Fitting a nanobody to a prolyl isomerase

How does a binder cover greasy side chains while satisfying the polar groups around them? That is the problem posed by this site on a peptidyl-prolyl cis-trans isomerase from Thermoactinomycetaceae, where a strand carrying isoleucine, proline and leucine lies among charged and hydrogen-bonding residues.

The target, possibly one domain of the enzyme: MEAIILITGKVNHTVTLDPTLWIFDERRFEMKEYFPDIDGLGMEFAPFLAHAEPQVDADHVVLHQQDGTQIPLSLKAAQQAILQFAEQGKPIGSDGPALFYLNDGSHRNQPIGSIRKVEVK

The starting nanobody: DVQLVESGGGLVQAGGSLGLSCAASGTDFSEALIGWYRQAPGKQREMVATSAGDDETIYADSAKGRFTISRDNAKNTVYLQMNSLKPEDTAVYYCNYLNIKTRSWGDNYWGQGTQVTVSS

Computed backbone of the complex, before any changes:
Amino acid sequence: MEAIILITGKVNHTVTLDPTLWIFDERRFEMKEYFPDIDGLGMEFAPFLAHAEPQVDADHVVLHQQDGTQIPLSLKAAQQAILQFAEQGKPIGSDGPALFYLNDGSHRNQPIGSIRKVEVK
Amino acid sequence: DVQLVESGGGLVQAGGSLGLSCAASGTDFSEALIGWYRQAPGKQREMVATSAGDDETIYADSAKGRFTISRDNAKNTVYLQMNSLKPEDTAVYYCNYLNIKTRSWGDNYWGQGTQVTVSS
Repeated sequence: MEAIILITGKVNHTVTLDPTLWIFDERRFEMKEYFPDIDGLGMEFAPFLAHAEPQVDADHVVLHQQDGTQIPLSLKAAQQAILQFAEQGKPIGSDGPALFYLNDGSHRNQPIGSIRKVEVK
Repeated sequence: DVQLVESGGGLVQAGGSLGLSCAASGTDFSEALIGWYRQAPGKQREMVATSAGDDETIYADSAKGRFTISRDNAKNTVYLQMNSLKPEDTAVYYCNYLNIKTRSWGDNYWGQGTQVTVSS
């Protein structure tokens, strides 16, 4: 099972995310900083999305889950998203490699798991 | 069980307008992504518009400026107003209910579709 997430689509650069490396990333933070009831470590999604350089006509993203489910989100929602990559000092288990949290006041405690690709459209 | 019933399809002249509705039973729209997708003959099903909660909407490039999605959570109904219709909008239009489950994958339900035909 792959432990990576791709950012692709209407971007200048395809980006590969490897959440197993984020424990070494200085940008990591405690999830409690955004969600007081959630223990673990997280990363903001926006810098990764910016690294992919969405094209000027990009409008939204589609999250592709392992089972083929496609979840459309606005670019704004994606740019505000938080990715949890560790809980209890360990990587996210079977619904990993990261849990995608909306940070727009909706569904804030209901993360989206099992993501393999973020497609910019 | 979740059931979605689309209505409002039909034949319309190019430049015309058509309103679609999708009534849901067995569920509550307030926590779901509700959307309209379409499939033309020989093509893959594609997103047209998605309503993500009360204030957030997402449109495919082909729909922007012409189509408007709205929802009425009290009636468990989602609507698609289609204006300035073109022959390339001819397709079967499907309502989609997507309930995002915590830590896994979302439940995904589809209606049976309603045909929209735009003649030139």

Numbering runs sequentially along each chain, with no antibody scheme. All structures and binding outcomes here are computational estimates, and none has been measured. Each design makes substitutions in the working design, the best nanobody so far.

1. Problem: Does I58→K make the nanobody bind less or more avidly? Solution: Far less avidly, by prediction. In CDR2, I58 rests against the target's H60, P72 and L73, while the lysine variant finds no reliable pose. A charge probably suits this largely nonpolar patch poorly.

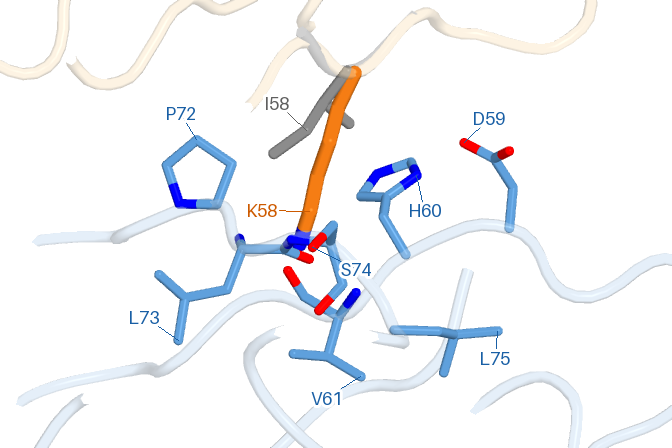
I58→K overlaid on the earlier pose near target H60, P72 and L73, with the old side chain gray, the new one orange and target residues blue. Dashes in these pictures mark polar contacts in a single prediction; only those that persist from model to model count as bonds in the text.

2. Problem: What is the net effect of L98→E? Solution: A large predicted loss in binding. L98, in CDR3, lies against the target's I71. With glutamate the complex cannot be modelled with confidence, plausibly because a carboxylate is costly to bury beside a hydrocarbon.

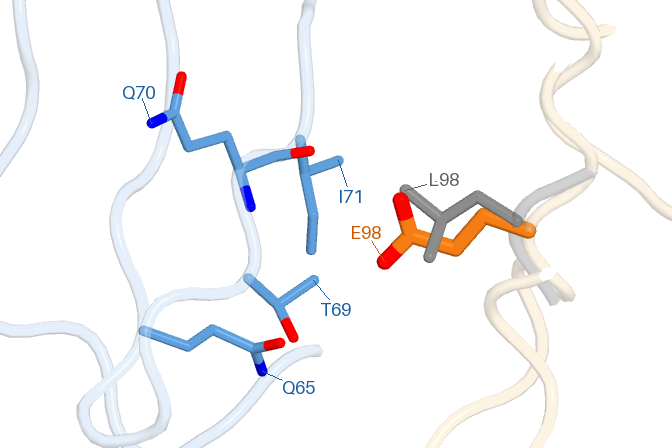
L98→E overlaid on the earlier pose near target Q65, T69, Q70 and I71.

3. Problem: What consequence does E31→D/E56→Y have? Solution: Computed binding becomes weaker. E31 in CDR1 makes a backbone hydrogen bond to target H107, and E56 in CDR2 hydrogen-bonds to target S74. Tyrosine would remove a like charge near target D104, but may sacrifice the S74 bonds. The pose is uncertain, and neither substitution can be blamed alone.

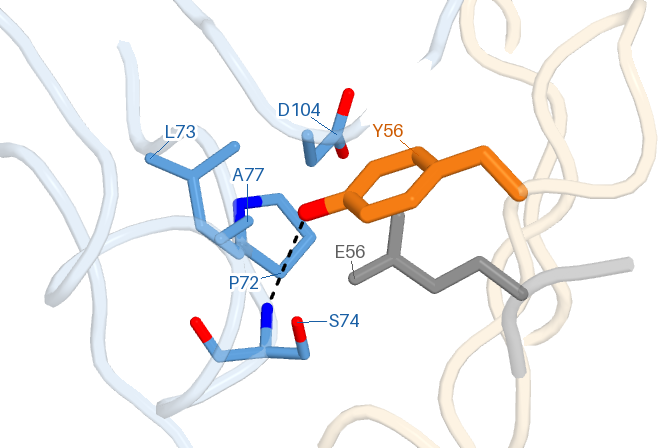
E56→Y near target S74, A77 and D104.

4. Problem: If the working design acquires K101→R, which way does binding move? Solution: Upward, the prediction says. This CDR3 lysine has no lasting contact, whereas arginine grazes the target loop from S106 to Q110. The binder's E56 also no longer sits close to target D104. The broad guanidinium group may suit that polar loop, though such light contacts explain little. K101→R is carried forward.

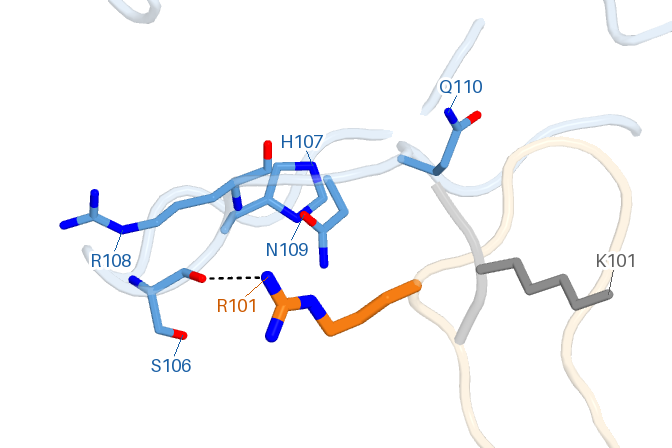
K101→R beside target S106 to Q110, with the earlier binder overlaid on the variant's pose.

5. Problem: Would I58→L/S104→Y cost the nanobody its grip? Solution: Yes, its modelled grip loosens greatly. I58 covers target H60 and P72 to S74, and S104 in CDR3 makes a backbone hydrogen bond to target Q65. The variant has no dependable pose. Leucine keeps the nonpolar character, so shape may matter at 58, but the bulky tyrosine could also be responsible.

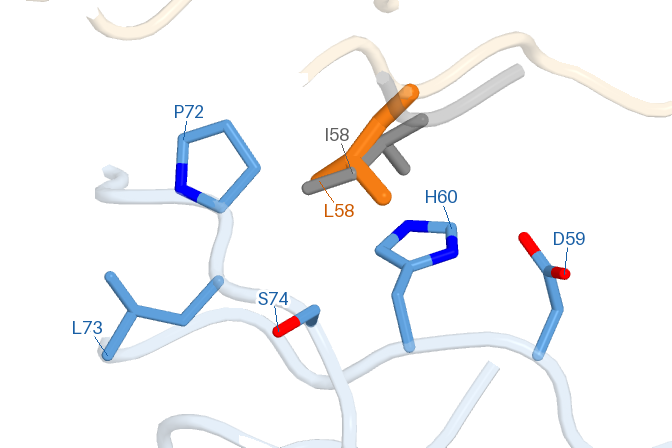
I58→L near target H60, P72, L73 and S74.

6. Problem: Does T50→V bind less or more avidly? Solution: About equally, as modelled. Both residues sit against target P72 from CDR2, which suggests the threonine hydroxyl is dispensable. Elsewhere, the binder's M47 shifts from target H60 to P72, and its R101 settles against target Q110. The working design keeps threonine.

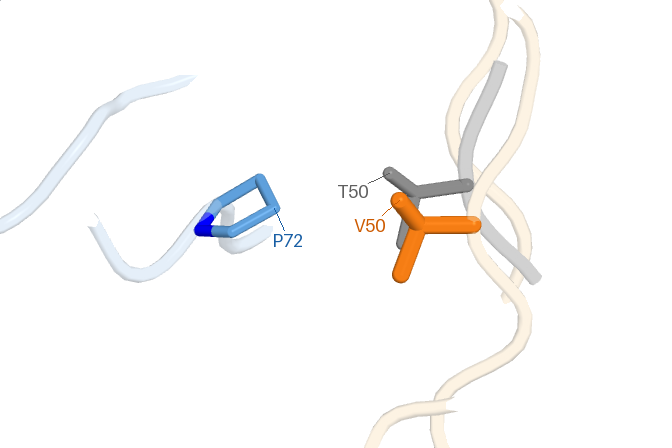
T50→V beside target P72.

7. Problem: What is the net effect of I58→K/W105→D? Solution: A large computed loss. I58 gives up its nonpolar fit, and aspartate replaces a CDR3 tryptophan that leans on target D67, potentially pairing like charges. No trustworthy pose emerges. I58→K is already very damaging alone, so this says little about position 105.

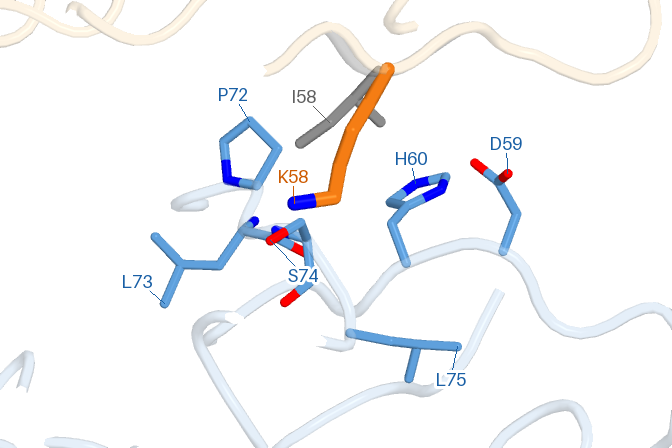
I58→K overlaid on the earlier pose near target H60, P72, L73 and S74.

8. Problem: What does W105→R/G106→T do to binding? Solution: Predicted binding becomes much stronger. In CDR3, G106 only brushes target Q65, while threonine hydrogen-bonds to it and may also stiffen the loop. R105 loses tryptophan's contact with target D67 and forms no steady replacement. The gain comes although the binder's I100 leaves target I71, its R103 stops packing against target D95, and its E56 returns near target D104. The new bond is a plausible cause, but the substitutions arrive together. Both join the working design.

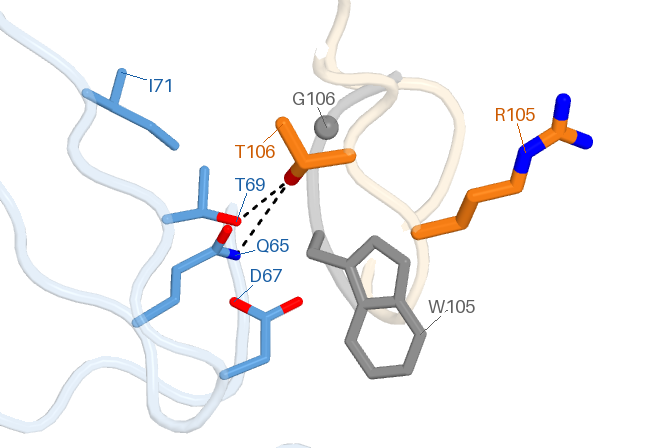
W105→R/G106→T near target Q65, D67, T69 and I71.

9. Problem: With T102→S/S104→W, which way does binding move? Solution: Probably nowhere, according to the prediction. Either residue at CDR3 position 102 only skims the target around P111. S104 now just reaches target D95, and tryptophan both lies against it and hydrogen-bonds to it, without evident benefit. Neither substitution is kept.

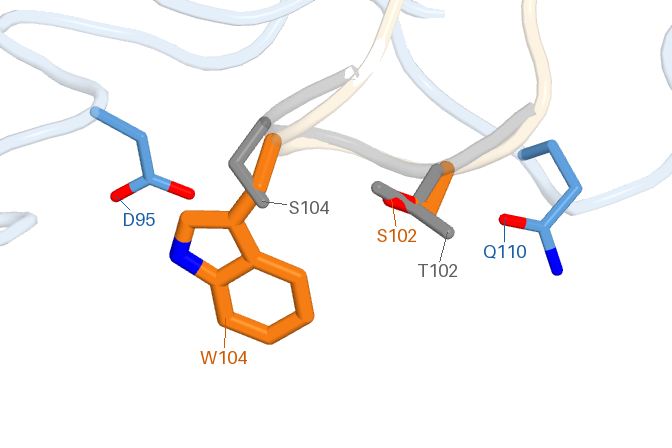
T102→S/S104→W near target D95 and Q110.

10. Problem: Would S104→W alone loosen the grip? Solution: No, the expected grip stays about the same. The indole again makes close contact and a hydrogen bond with target D95. Perhaps stripping water from that carboxylate costs as much as the contact returns. Serine stays.

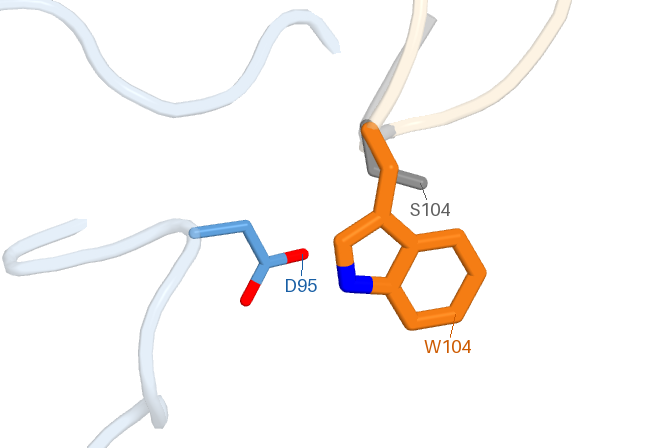
S104→W beside target D95.

11. Problem: Does A32→I bind less or more avidly? Solution: Less avidly, in the model. This CDR1 alanine has no persistent target contact, and isoleucine merely grazes target R108. The contacts do not explain the loss, though a larger, branched residue might disturb the loop.

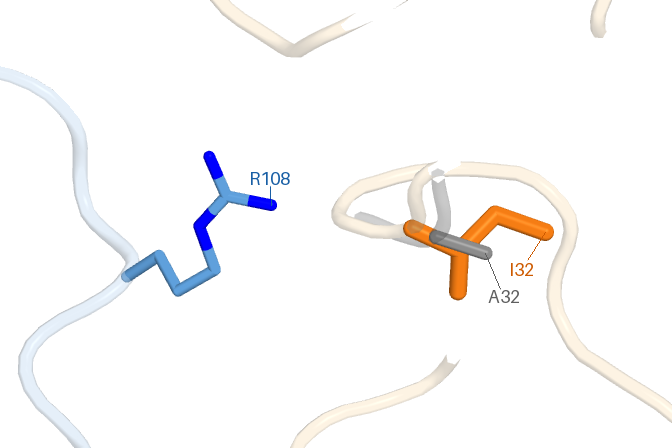
A32→I near target R108.

12. Problem: What is the net effect of L98→K/S104→W? Solution: A net loss in predicted binding. Lysine trades leucine's contact with target I71 for a hydrogen bond to the backbone of target Q70. W104 lies against target D95, here without a hydrogen bond. Since S104→W is neutral alone, the lysine is the likelier cause.

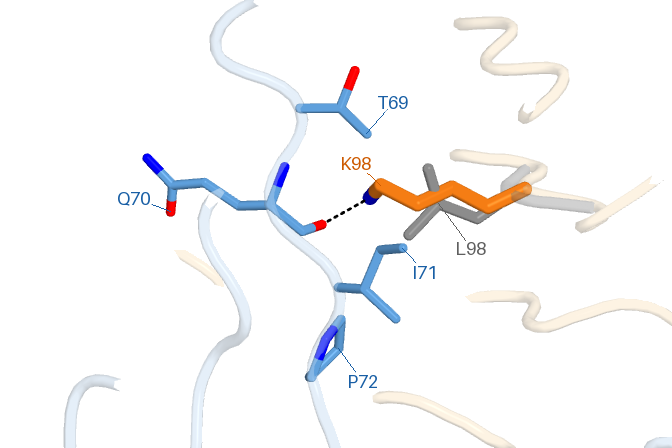
L98→K near target T69, Q70, I71 and P72.

13. Problem: What consequence does Y59→F have? Solution: Essentially none is predicted. Either ring at this CDR2 position makes only glancing contact with target D59 and H60, so the hydroxyl appears to add little. The binder's M47 picks up target P72, but the working design stays as it is.

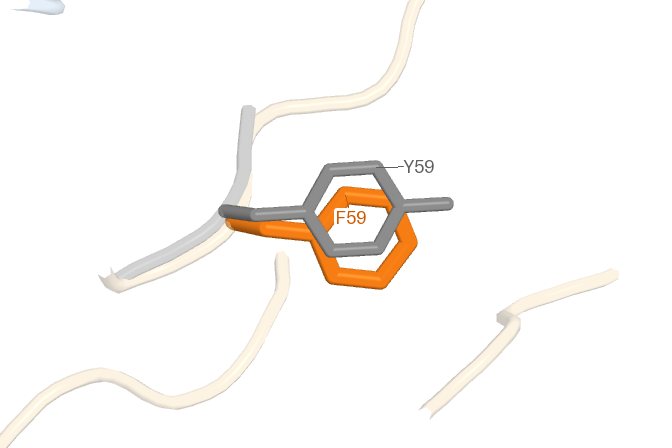
Y59→F, with no target residue close enough to be drawn.

14. Problem: If the working design acquires T106→S, which way does binding move? Solution: Downward, by computation. Serine keeps a hydroxyl yet loses the hydrogen bond to target Q65, and renewed contact between the binder's I100 and target I71 does not compensate. Threonine's methyl group may hold the hydroxyl in position. This supports a contribution from T106 in design 8, while leaving that of R105 unknown.

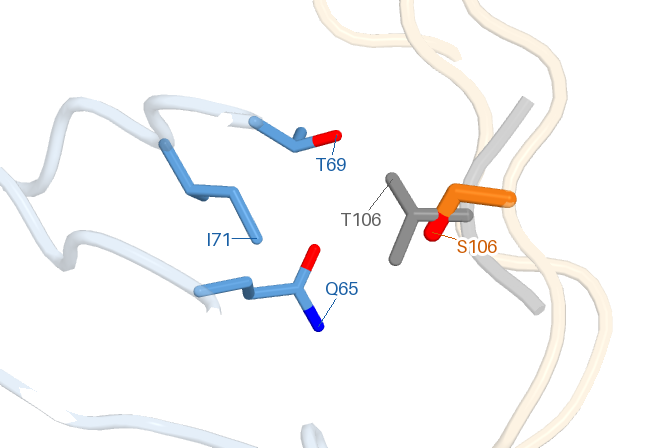
T106→S near target Q65, T69 and I71.

15. Problem: Would L98→K/N108→D loosen the grip? Solution: Yes, the predicted grip loosens. K98 lies along target Q70 and bonds to its backbone, but gives up I71. In CDR3, N108 rests on target T69, which aspartate scarcely reaches. Added contacts elsewhere, from the binder's E56, R103 and T106, do not rescue the design, and either substitution could contribute to the loss.

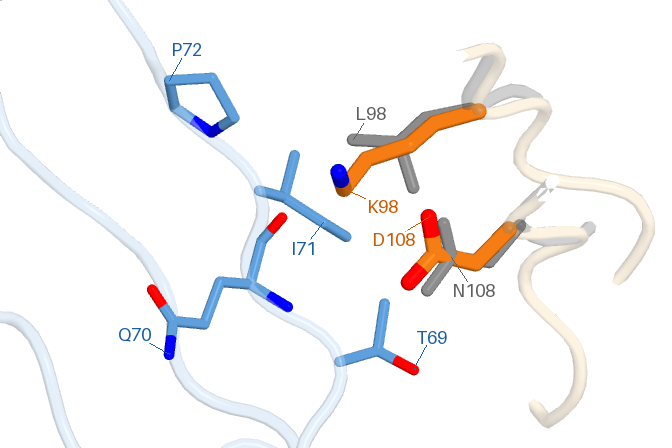
L98→K/N108→D near target T69, Q70, I71 and P72.

16. Problem: Does L98→K/T102→S bind less or more avidly? Solution: Less avidly, the model suggests. K98 meets target T69 and the Q70 backbone in place of I71, while S102 only brushes target Q110 and P111. Every design with a charge at 98 fares worse, which points to the value of leucine's nonpolar contact.

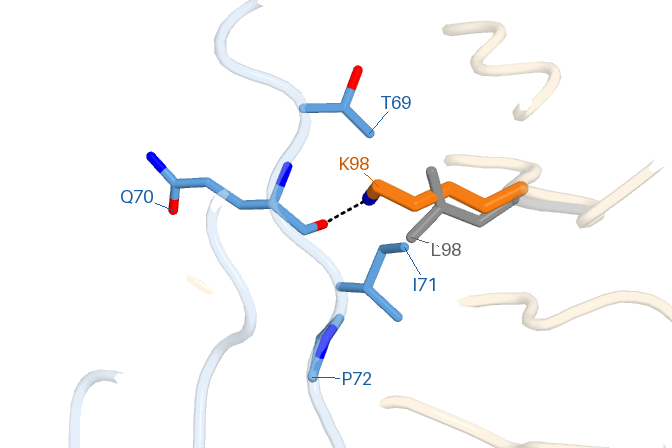
L98→K beside target T69 to P72.

The best design overall is design 8, carrying K101→R/W105→R/G106→T. Its interface is modelled with confidence, and it is predicted to bind far better than the starting nanobody.

Its sequence: DVQLVESGGGLVQAGGSLGLSCAASGTDFSEALIGWYRQAPGKQREMVATSAGDDETIYADSAKGRFTISRDNAKNTVYLQMNSLKPEDTAVYYCNYLNIRTRSRTDNYWGQGTQVTVSS

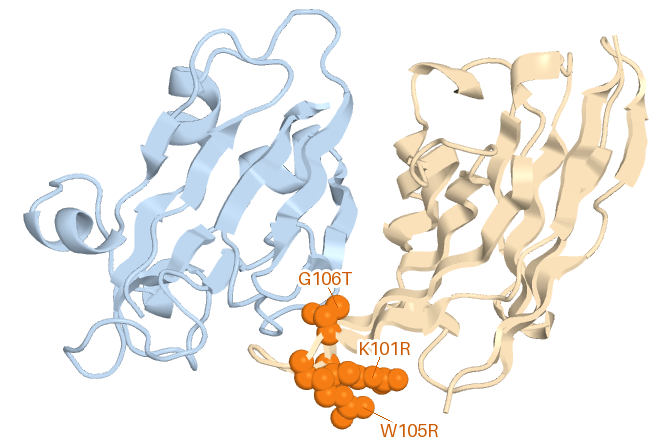
The final complex, with the target pale blue, the binder pale orange and side chains that differ from the start as orange spheres.

So what does this target want? The predictions favor nonpolar cover for its strand: the binder's I58 over H60 and P72 to S74, and its L98 against I71. Threonine or valine serves at binder position 50, facing P72. In CDR3 they favor threonine at 106, hydrogen-bonded to target Q65, and arginine over lysine at 101. R105 belongs to the best design, but has no demonstrated role of its own.

Polar contacts complete the modelled interface. The binder's R103 forms salt bridges with target E87 and D95, its D61 with target K10, and its K64 with target D59, though none of these is varied. Its E56 hydrogen-bonds to target S74, and its N108 rests on target T69.

The predictions argue against lysine at binder position 58, either charge at 98, isoleucine at 32 and serine at 106. Even leucine at 58 deserves caution. Nor do they reward every added hydrogen bond: the one from W104 brings no gain, and the one from K98 does not appear to repay the loss of nonpolar contact.